Side-chain swaps in a minibinder against an archaeal epsilon subunit

The starting design was a 94-residue minibinder set against the epsilon subunit of an archaeal carbon monoxide dehydrogenase/acetyl-CoA synthase complex.

Target: MAILEPWQIAEISGPRKAAAISKPEVVVAMIKRSKRPVMIIGHLAAEIAAGDRKLLDYLIDLGNTKNIPIIATGHTNRNLVSRGYTKATILPAVEAAHRLADSGWQGLDGKGPHDLAFFAGLPYYLEWTILSGLKHFAPHVRTVSLGNGYQPHAGYSFASIPTEQWLESLKAVIGQMEG

Starting design: RERLLAALRRILRRIRREVAELRREGGWDEDDEYVQAYRYLRWQFERGVRRRRFSREDEEDLLHAALALLQEIQPVNPDARPIAREAEALIRRL

Computed backbone of the complex, before any changes:
């Protein structure tokens, strides 16, 4: 009896679907080519186990080692501060999405719109909805879902791979190459 | 095509009603994210219609996103089930 992979049931009608992240090197390369990356983190990142740590702990490491600013919801920011991260911009996730799609927004540093956006720790349906809108209205932004649930509207997403492999990929992205 | 847009508009109005009920009855944290998702779906629809960038694929993607939200609402608001079934039926006919 074959067990369906989670991404096999996250179907959409059109051909524009997320490329599966098969190698961490792809994510590292995207970061290196990006001028203004950003990471949007929701409250579930502090709840999702990733080995002996939480997903949020790895996202902090990623943000620090690759110099990627963090946009966080209010609950997420409390968890970031408790872990010593105080530099996040606090926005509701949908407001971050509106700003990403707004061609007039000059980004978090005032130097131009963001061209790469990572998503993690949002409720699956909310992340799905945001990514759908960005797919259609923000073609200048490459989107990457870092959670382990396949997000078909992203540009790139993990395809709900075994948890151990997903964690190793995250660690590899953090540890590979200076950004 | 016109039938899909009319169905989407109708489905979005019904989602608004069910989300509004959750705000009255439930805690703000969960209800805020449902409200955010609804508002973003509505924004996508209105922007797509207004800006003439709303392809058939975009309409179908919006319908899938609406269904994803409805599937999350159903356990906490069963009145969303008939609306979800309508969205599922439309997707099957795509």
């Amino acid at each position: 009896m074959a067990i369906l992979e989670p991404w096999q049931i996250a179907e959409i009608s059109g051909p524009r679907k997320a490329a599966a992240i098969s190698k961490p090197e792809v994510v590292v390369a995207m970061i290196k080519r990006s001028k203004r990356p950003v990471m949007i983190i929701g409250h579930l990142a502090a709840e999702i186990a990733a080995g002996d740590r939480k997903l949020l702990d790895y996202l902090i490491d990623l943000g620090n080692t690759k110099n990627i600013p963090i946009i966080a919801t209010g609950h997420t920011n409390r968890n970031l501060v408790s872990r010593g991260y105080t530099k996040a911009t606090i926005l509701p996730a949908v407001e971050a999405a509106h700003r990403l799609a707004d061609s007039g927004w000059q980004g978090l540093d005032g130097k131009g719109p963001h061209d790469l956006a990572f998503f993690a720790g949002l409720p699956y349906y909310l992340e799905w909805t945001i990514l759908s809108g960005l797919k259609h209205f923000a073609p200048h932004v490459r989107t990457v879902s870092l959670g382990n649930g396949y997000q078909p509207h992203a540009g790139y997403s993990f395809a709900s791979i075994p948890t151990e492999q997903w964690l190793e990929s995250l660690k590899a992205v953090i540890g590979q190459m200076e950004g | 095509r016109e039938r899909l847009l009319a169905a989407l508009r109708r489905i979005l109005r019904r989602i608004r009603r069910e989300v509004a009920e959750l705000r009255r009855e439930g805690g703000w944290d969960e209800d805020d994210e449902y409200v955010q998702a609804y508002r973003y779906l509505r924004w996508q629809f209105e922007r797509g219609v207004r800006r003439r960038r709303f392809s058939r694929e975009d309409e179908e993607d919006l319908l899938h996103a609406a269904l994803a939200l409805l599937q999350e609402i159903q356990p906490v608001n069963p009145d969303a089930r008939p609306i979800a079934r309508e969205a599922e039926a439309l997707i099957r006919r795509l």

Binder helix 2 lay across a largely hydrophobic surface that included target V94, Y125, T129 and F137. Helix 3 brought acidic side chains to target K135 and H136 and reached the loop around target S13. Every structure and outcome here was computed, with nothing measured in a lab. Each design was compared with the baseline, the best design up to that point.

1. A65->I/E72->I changed two helix 3 residues: A65 grazed target W128, T129 and S132, and E72 rested on target Y125. The predicted interface was far less stable. No reliable binding arrangement emerged, perhaps because branched isoleucine needed more room than position 65 offered, though losing the glutamate could also have mattered.

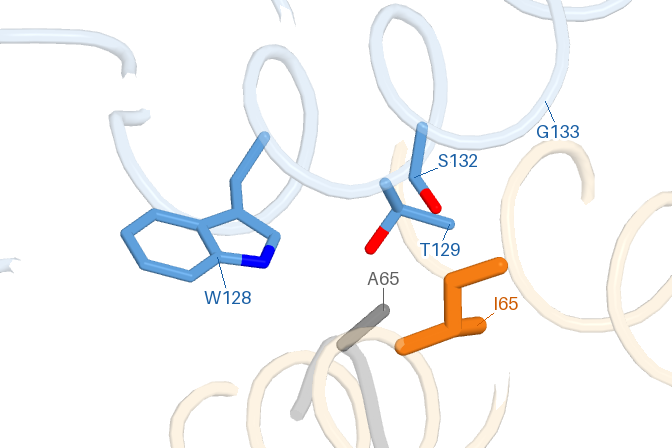
A65->I laid onto the earlier pose near target W128, T129 and S132, with the old side chain gray, the new one orange and target residues blue. Only one of the repeated predictions is pictured each time, with dashes for its possible hydrogen bonds; some don't hold up in repeat predictions, and the text doesn't count them.

2. Y34->F/Q36->L altered helix 2, where Y34 leaned on target Y125 and Q36 hydrogen-bonded to the backbone of target V94. The swaps were predicted to make a much looser binder than the baseline. Its placement was uncertain. Both swaps removed polar groups, and leucine's side chain could not have kept the backbone bond.

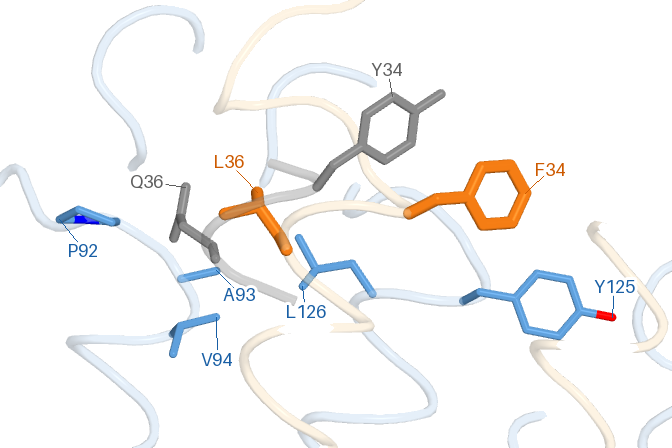
Y34->F/Q36->L near target A93, V94 and Y125.

3. E57->R/E60->L replaced two helix 3 acids. E57 formed a salt bridge with target K135 and bonded to the backbone of target R16, while E60 touched target S13. Next to the baseline, this variant was expected to bind worse. It had no dependable pose, possibly because arginine put positive charge beside two basic target residues.

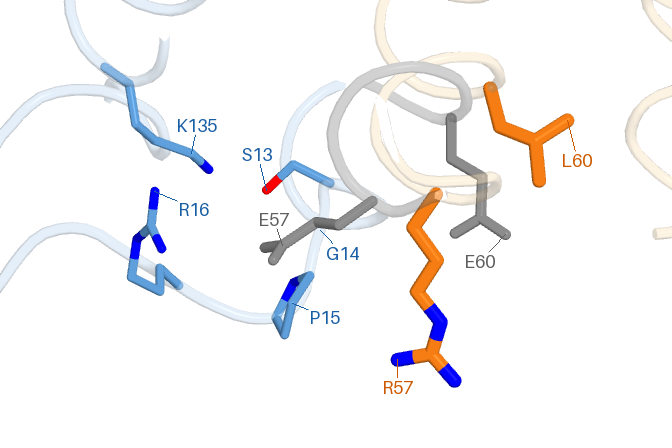
E57->R/E60->L near target S13, R16 and K135.

4. Q44->T/D58->N involved both helices. Q44 hydrogen-bonded to the target backbone at T129 and G133, and D58 to target H136. The modelled interface was much less stable. The binder could not be placed with confidence; threonine may have been too short to reach the backbone as glutamine had.

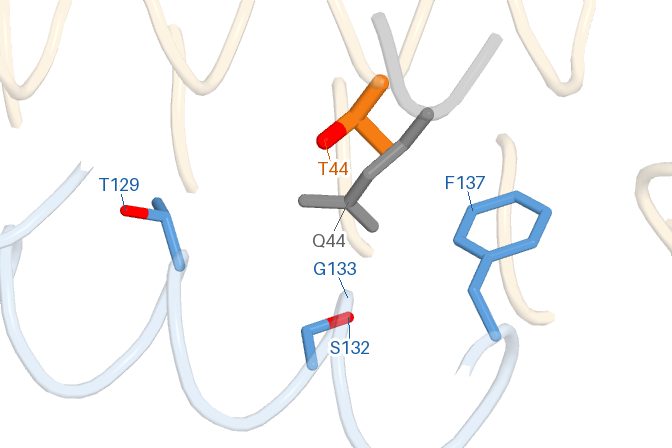
Q44->T near target T129, G133 and F137.

5. Q44->E/E57->D revisited that backbone-bonding glutamine and the partner of target K135. Relative to the baseline, the computed result was a far looser binder. No trustworthy pose was found. Although both swaps looked conservative, glutamate lacked the amide's hydrogen-bond donor and aspartate shortened the acid's reach, either of which might have hurt.

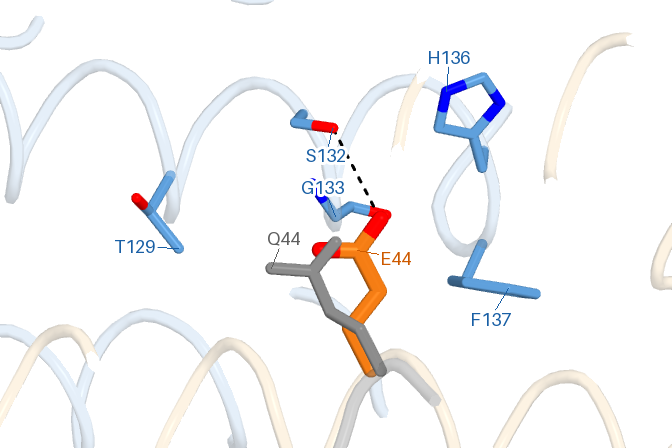
Q44->E near target T129, S132 and G133.

6. F54->M/D61->T changed a loop residue that brushed target F137 and a helix 3 acid that paired with target K135 and hydrogen-bonded to target H136. The variant was predicted to bind far worse than the baseline. Its position was unresolved. Losing charge beside the lysine was one possible cause, and disturbing the binder's loop another.

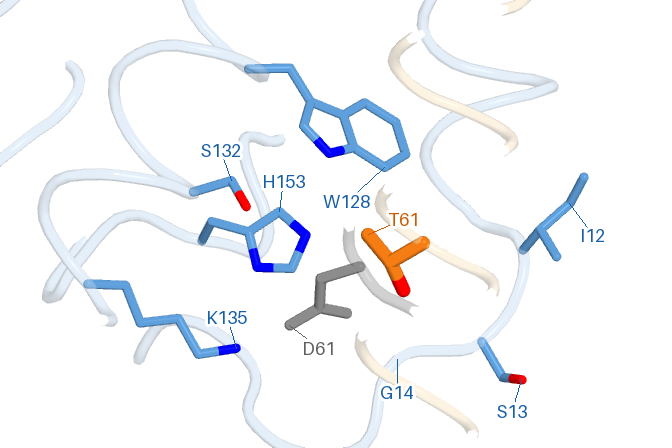
D61->T near target S132, K135 and H153.

7. Q36->M/H64->Y replaced two residues that bonded to target backbone: Q36 at target V94, and H64, on helix 3, at target E11 and S13. The computed interface was less stable. No clear pose remained to explain why, though methionine could not replace the amide's bonding and tyrosine may have crowded the target loop.

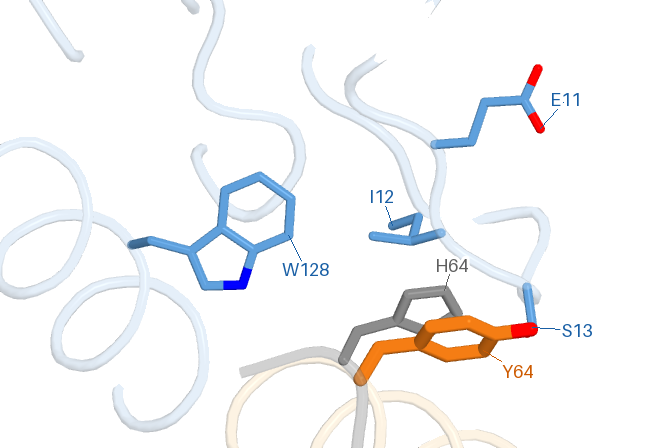
H64->Y laid onto the earlier pose near target E11, I12 and S13.

8. E33->D/D58->E shortened one acid and lengthened another. E33, on helix 2, hydrogen-bonded to target H43 and lay against target P123 and L126; D58 bonded to target H136. The swaps made a predicted tighter binder, which became the baseline. D33 kept the same contacts, E58 touched target H136 without the hydrogen bond, and binder E57 now touched that histidine too. The acids may have fitted better at these lengths, but the contacts did not clearly explain the gain.

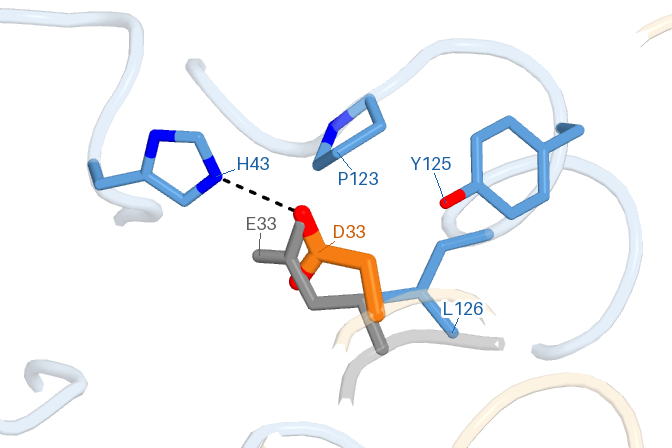
E33->D near target H43, P123 and L126.

9. D33->S/D61->R removed the acid at target H43 and reversed the charge facing target K135 and H136. Beside the new baseline, the variant was expected to bind much worse. It found no reliable placement. Arginine was plausibly too bulky or repelled by the lysine, and serine may have fallen short of target H43.

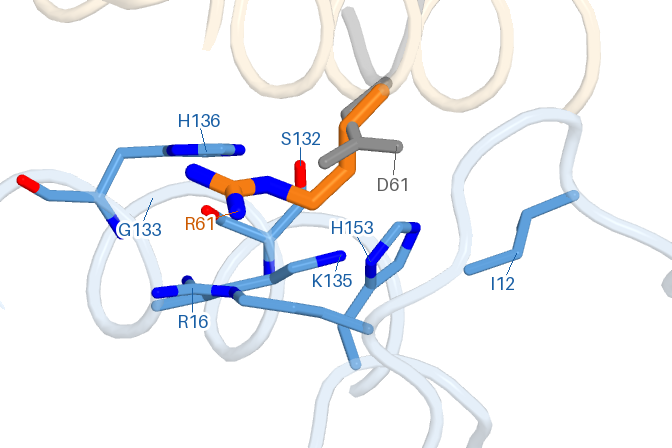
D61->R laid onto the earlier pose near target K135, H136 and H153.

10. Y40->M/Q71->R changed the middle of helix 2, where Y40 covered target V94, A97, H98, T129, I130 and G133, and a helix 3 residue with no lasting target contact. The predicted interface was far more stable, and both swaps entered the baseline. M40 kept those contacts except target H98, while R71 still had no steady partner. Binder D31 gained a bond to the backbone of target G74, and binder D33 and Q36 settled against target H43 and P92, respectively. Binder D61 lost its salt bridge, and some helix 3 packing went too. Flexible methionine probably let helix 2 seat better than a rigid ring had, although an indirect effect of R71 could not be excluded.

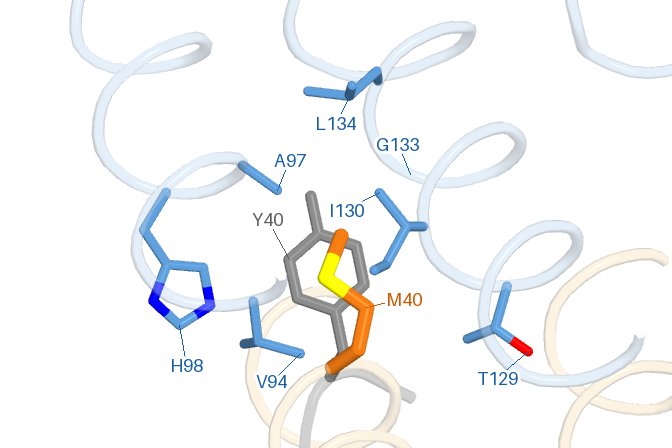
Y40->M near target V94, A97, H98, T129 and I130.

11. Y34->F/R47->A trimmed helix 2 residues that rested on target Y125 and F137, respectively. The result was modelled as a much looser binder than the baseline. F34 hydrogen-bonded to target Y125 through its own backbone instead of packing there, A47 still touched target F137, and binder A65 left target T129. Losing either the hydroxyl or arginine's long chain may have shifted the fit.

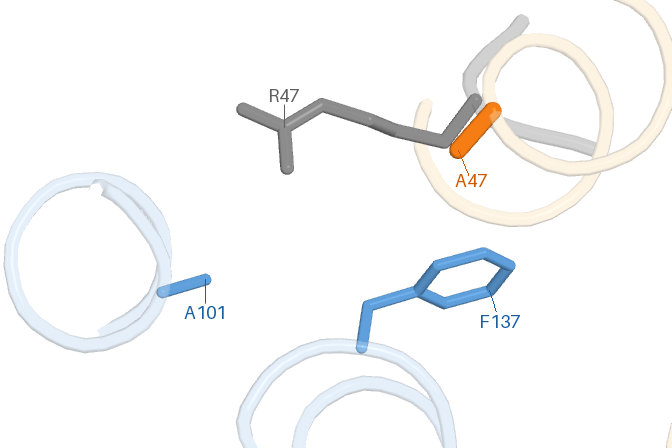
R47->A near target A101 and F137.

12. Q36->Y/E60->I replaced the glutamine now bonded to the target backbone at A93 and V94, and the acid now bonded to target S13. Predicted binding was far worse than the baseline's. No convincing pose emerged. A tyrosine ring may not have fitted among target P92, V94 and L126, and isoleucine offered the serine no side-chain bond.

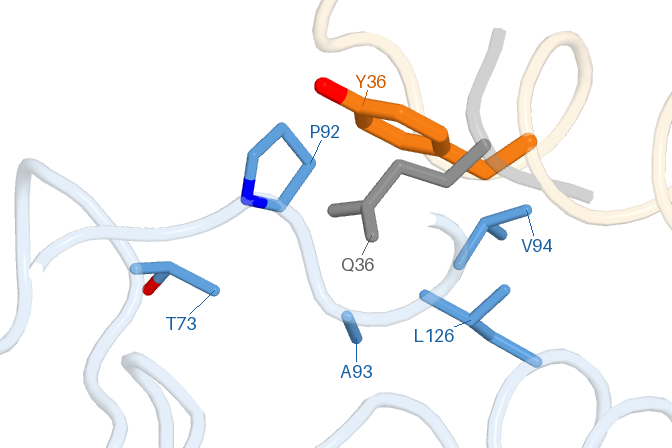
Q36->Y near target P92, A93, V94 and L126.

13. D33->W/Q36->M put hydrophobic residues in place of those bonding to target H43 and the backbone of target A93 and V94. The modelled interface was far less stable. W33 lay against target P123, Y125 and L126, and M36 against target V94 and L126, but those hydrogen bonds disappeared. Binder Y34 and A37 also lost target Y125, suggesting that tryptophan had displaced useful packing.

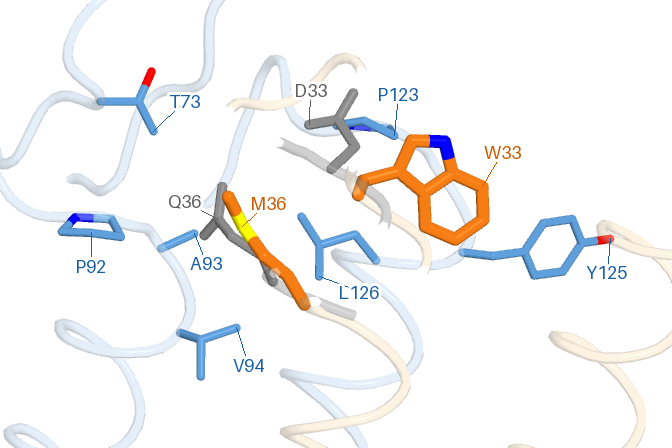
D33->W/Q36->M near target V94, P123, Y125 and L126.

14. D31->F/R47->V changed a loop aspartate that touched target T73 and bonded to the backbone of target G74, plus the arginine on target F137. A far looser binder than the baseline was predicted. F31 made no steady target contact, V47 still met target F137, and binder H64 left target W128. Losing the loop's polar anchor was a plausible cause, though valine may have contributed.

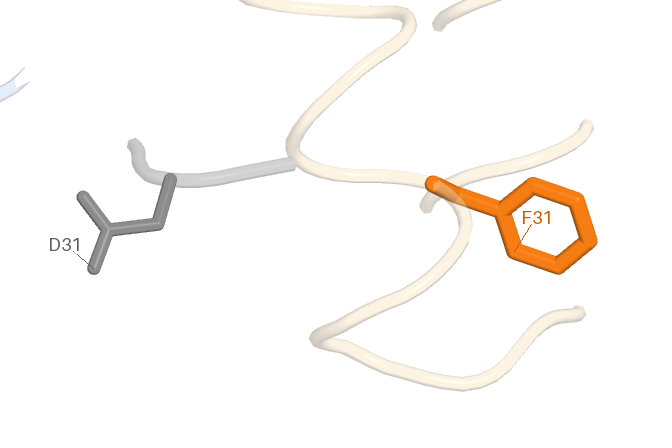
D31->F with the old binder laid onto the new pose and no target residue near enough to draw.

15. D31->T/D33->L removed the acids that bonded to target G74 and H43. Compared with the baseline, the variant was computed to bind much worse. Its pose was uncertain, consistent with this end of the interface depending on short polar anchors.

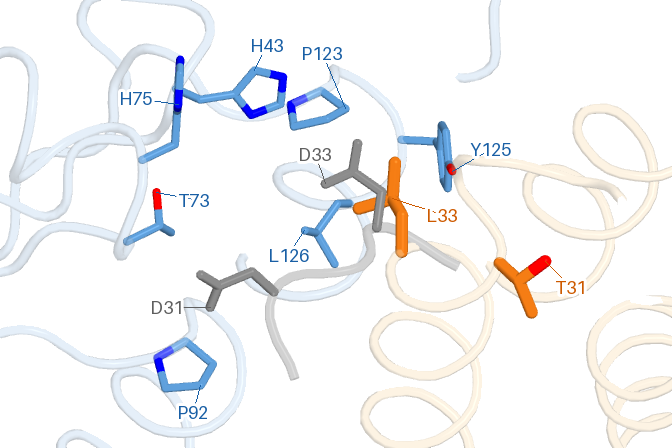
D31->T/D33->L near target H43, T73 and P123.

16. Y34->F/M40->F altered the tyrosine on target Y125 and the methionine among target V94, A97, T129, I130 and G133. The predicted interface was much less stable. F34 kept its packing and bonded to target Y125 through its own backbone. F40 reached target H98, as tyrosine had, while the contacts gained by binder D31, D33 and Q36 in design 10 vanished. This reversal suggested that a ring at position 40 hindered seating, although Y34->F, present only in losing designs, may have shared the blame.

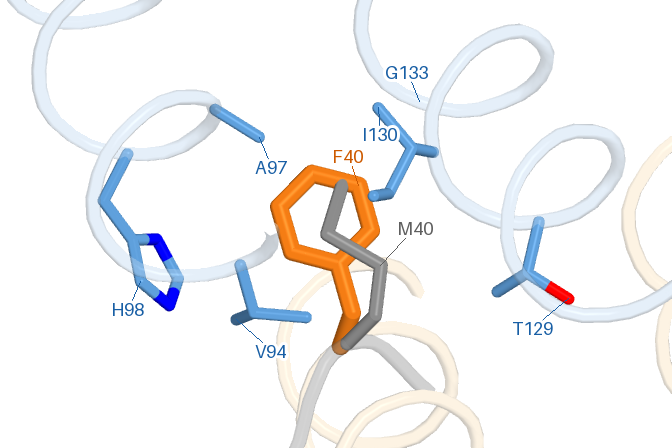
M40->F near target V94, A97, H98 and I130.

The best overall was design 10, carrying E33->D/Y40->M/D58->E/Q71->R and predicted to bind far better than the start.

Final design: RERLLAALRRILRRIRREVAELRREGGWDEDDDYVQAYRMLRWQFERGVRRRRFSREEEEDLLHAALALLREIQPVNPDARPIAREAEALIRRL

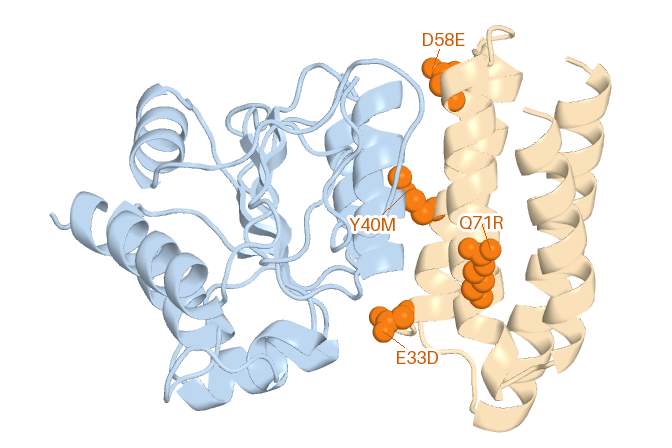
The final complex, with the target pale blue, the binder pale orange and side chains that differed from the start as orange spheres.

Because swaps always came in pairs, preferences at single positions remained inferences. On binder helix 2, the predictions favored flexible methionine over an aromatic ring at 40, flanked by glutamines at 36 and 44 that bonded to target backbone. They also favored keeping Y34 against target Y125 and long R47, alongside the untested W43, against target F137. At one end, aspartates at binder 31 and 33 suited target G74 and H43.

On helix 3, the predictions favored acids at 57, 58, 60 and 61 facing target S13, K135 and H136, with histidine at 64 and small alanine at 65 beside target W128. The salt bridge from binder D61 was a poor guide, since it vanished in the best design and returned in several much poorer ones. The changes to avoid, by these predictions, were trading polar anchors for hydrophobic bulk, shortening the glutamine at 44, and placing positive charge near target K135.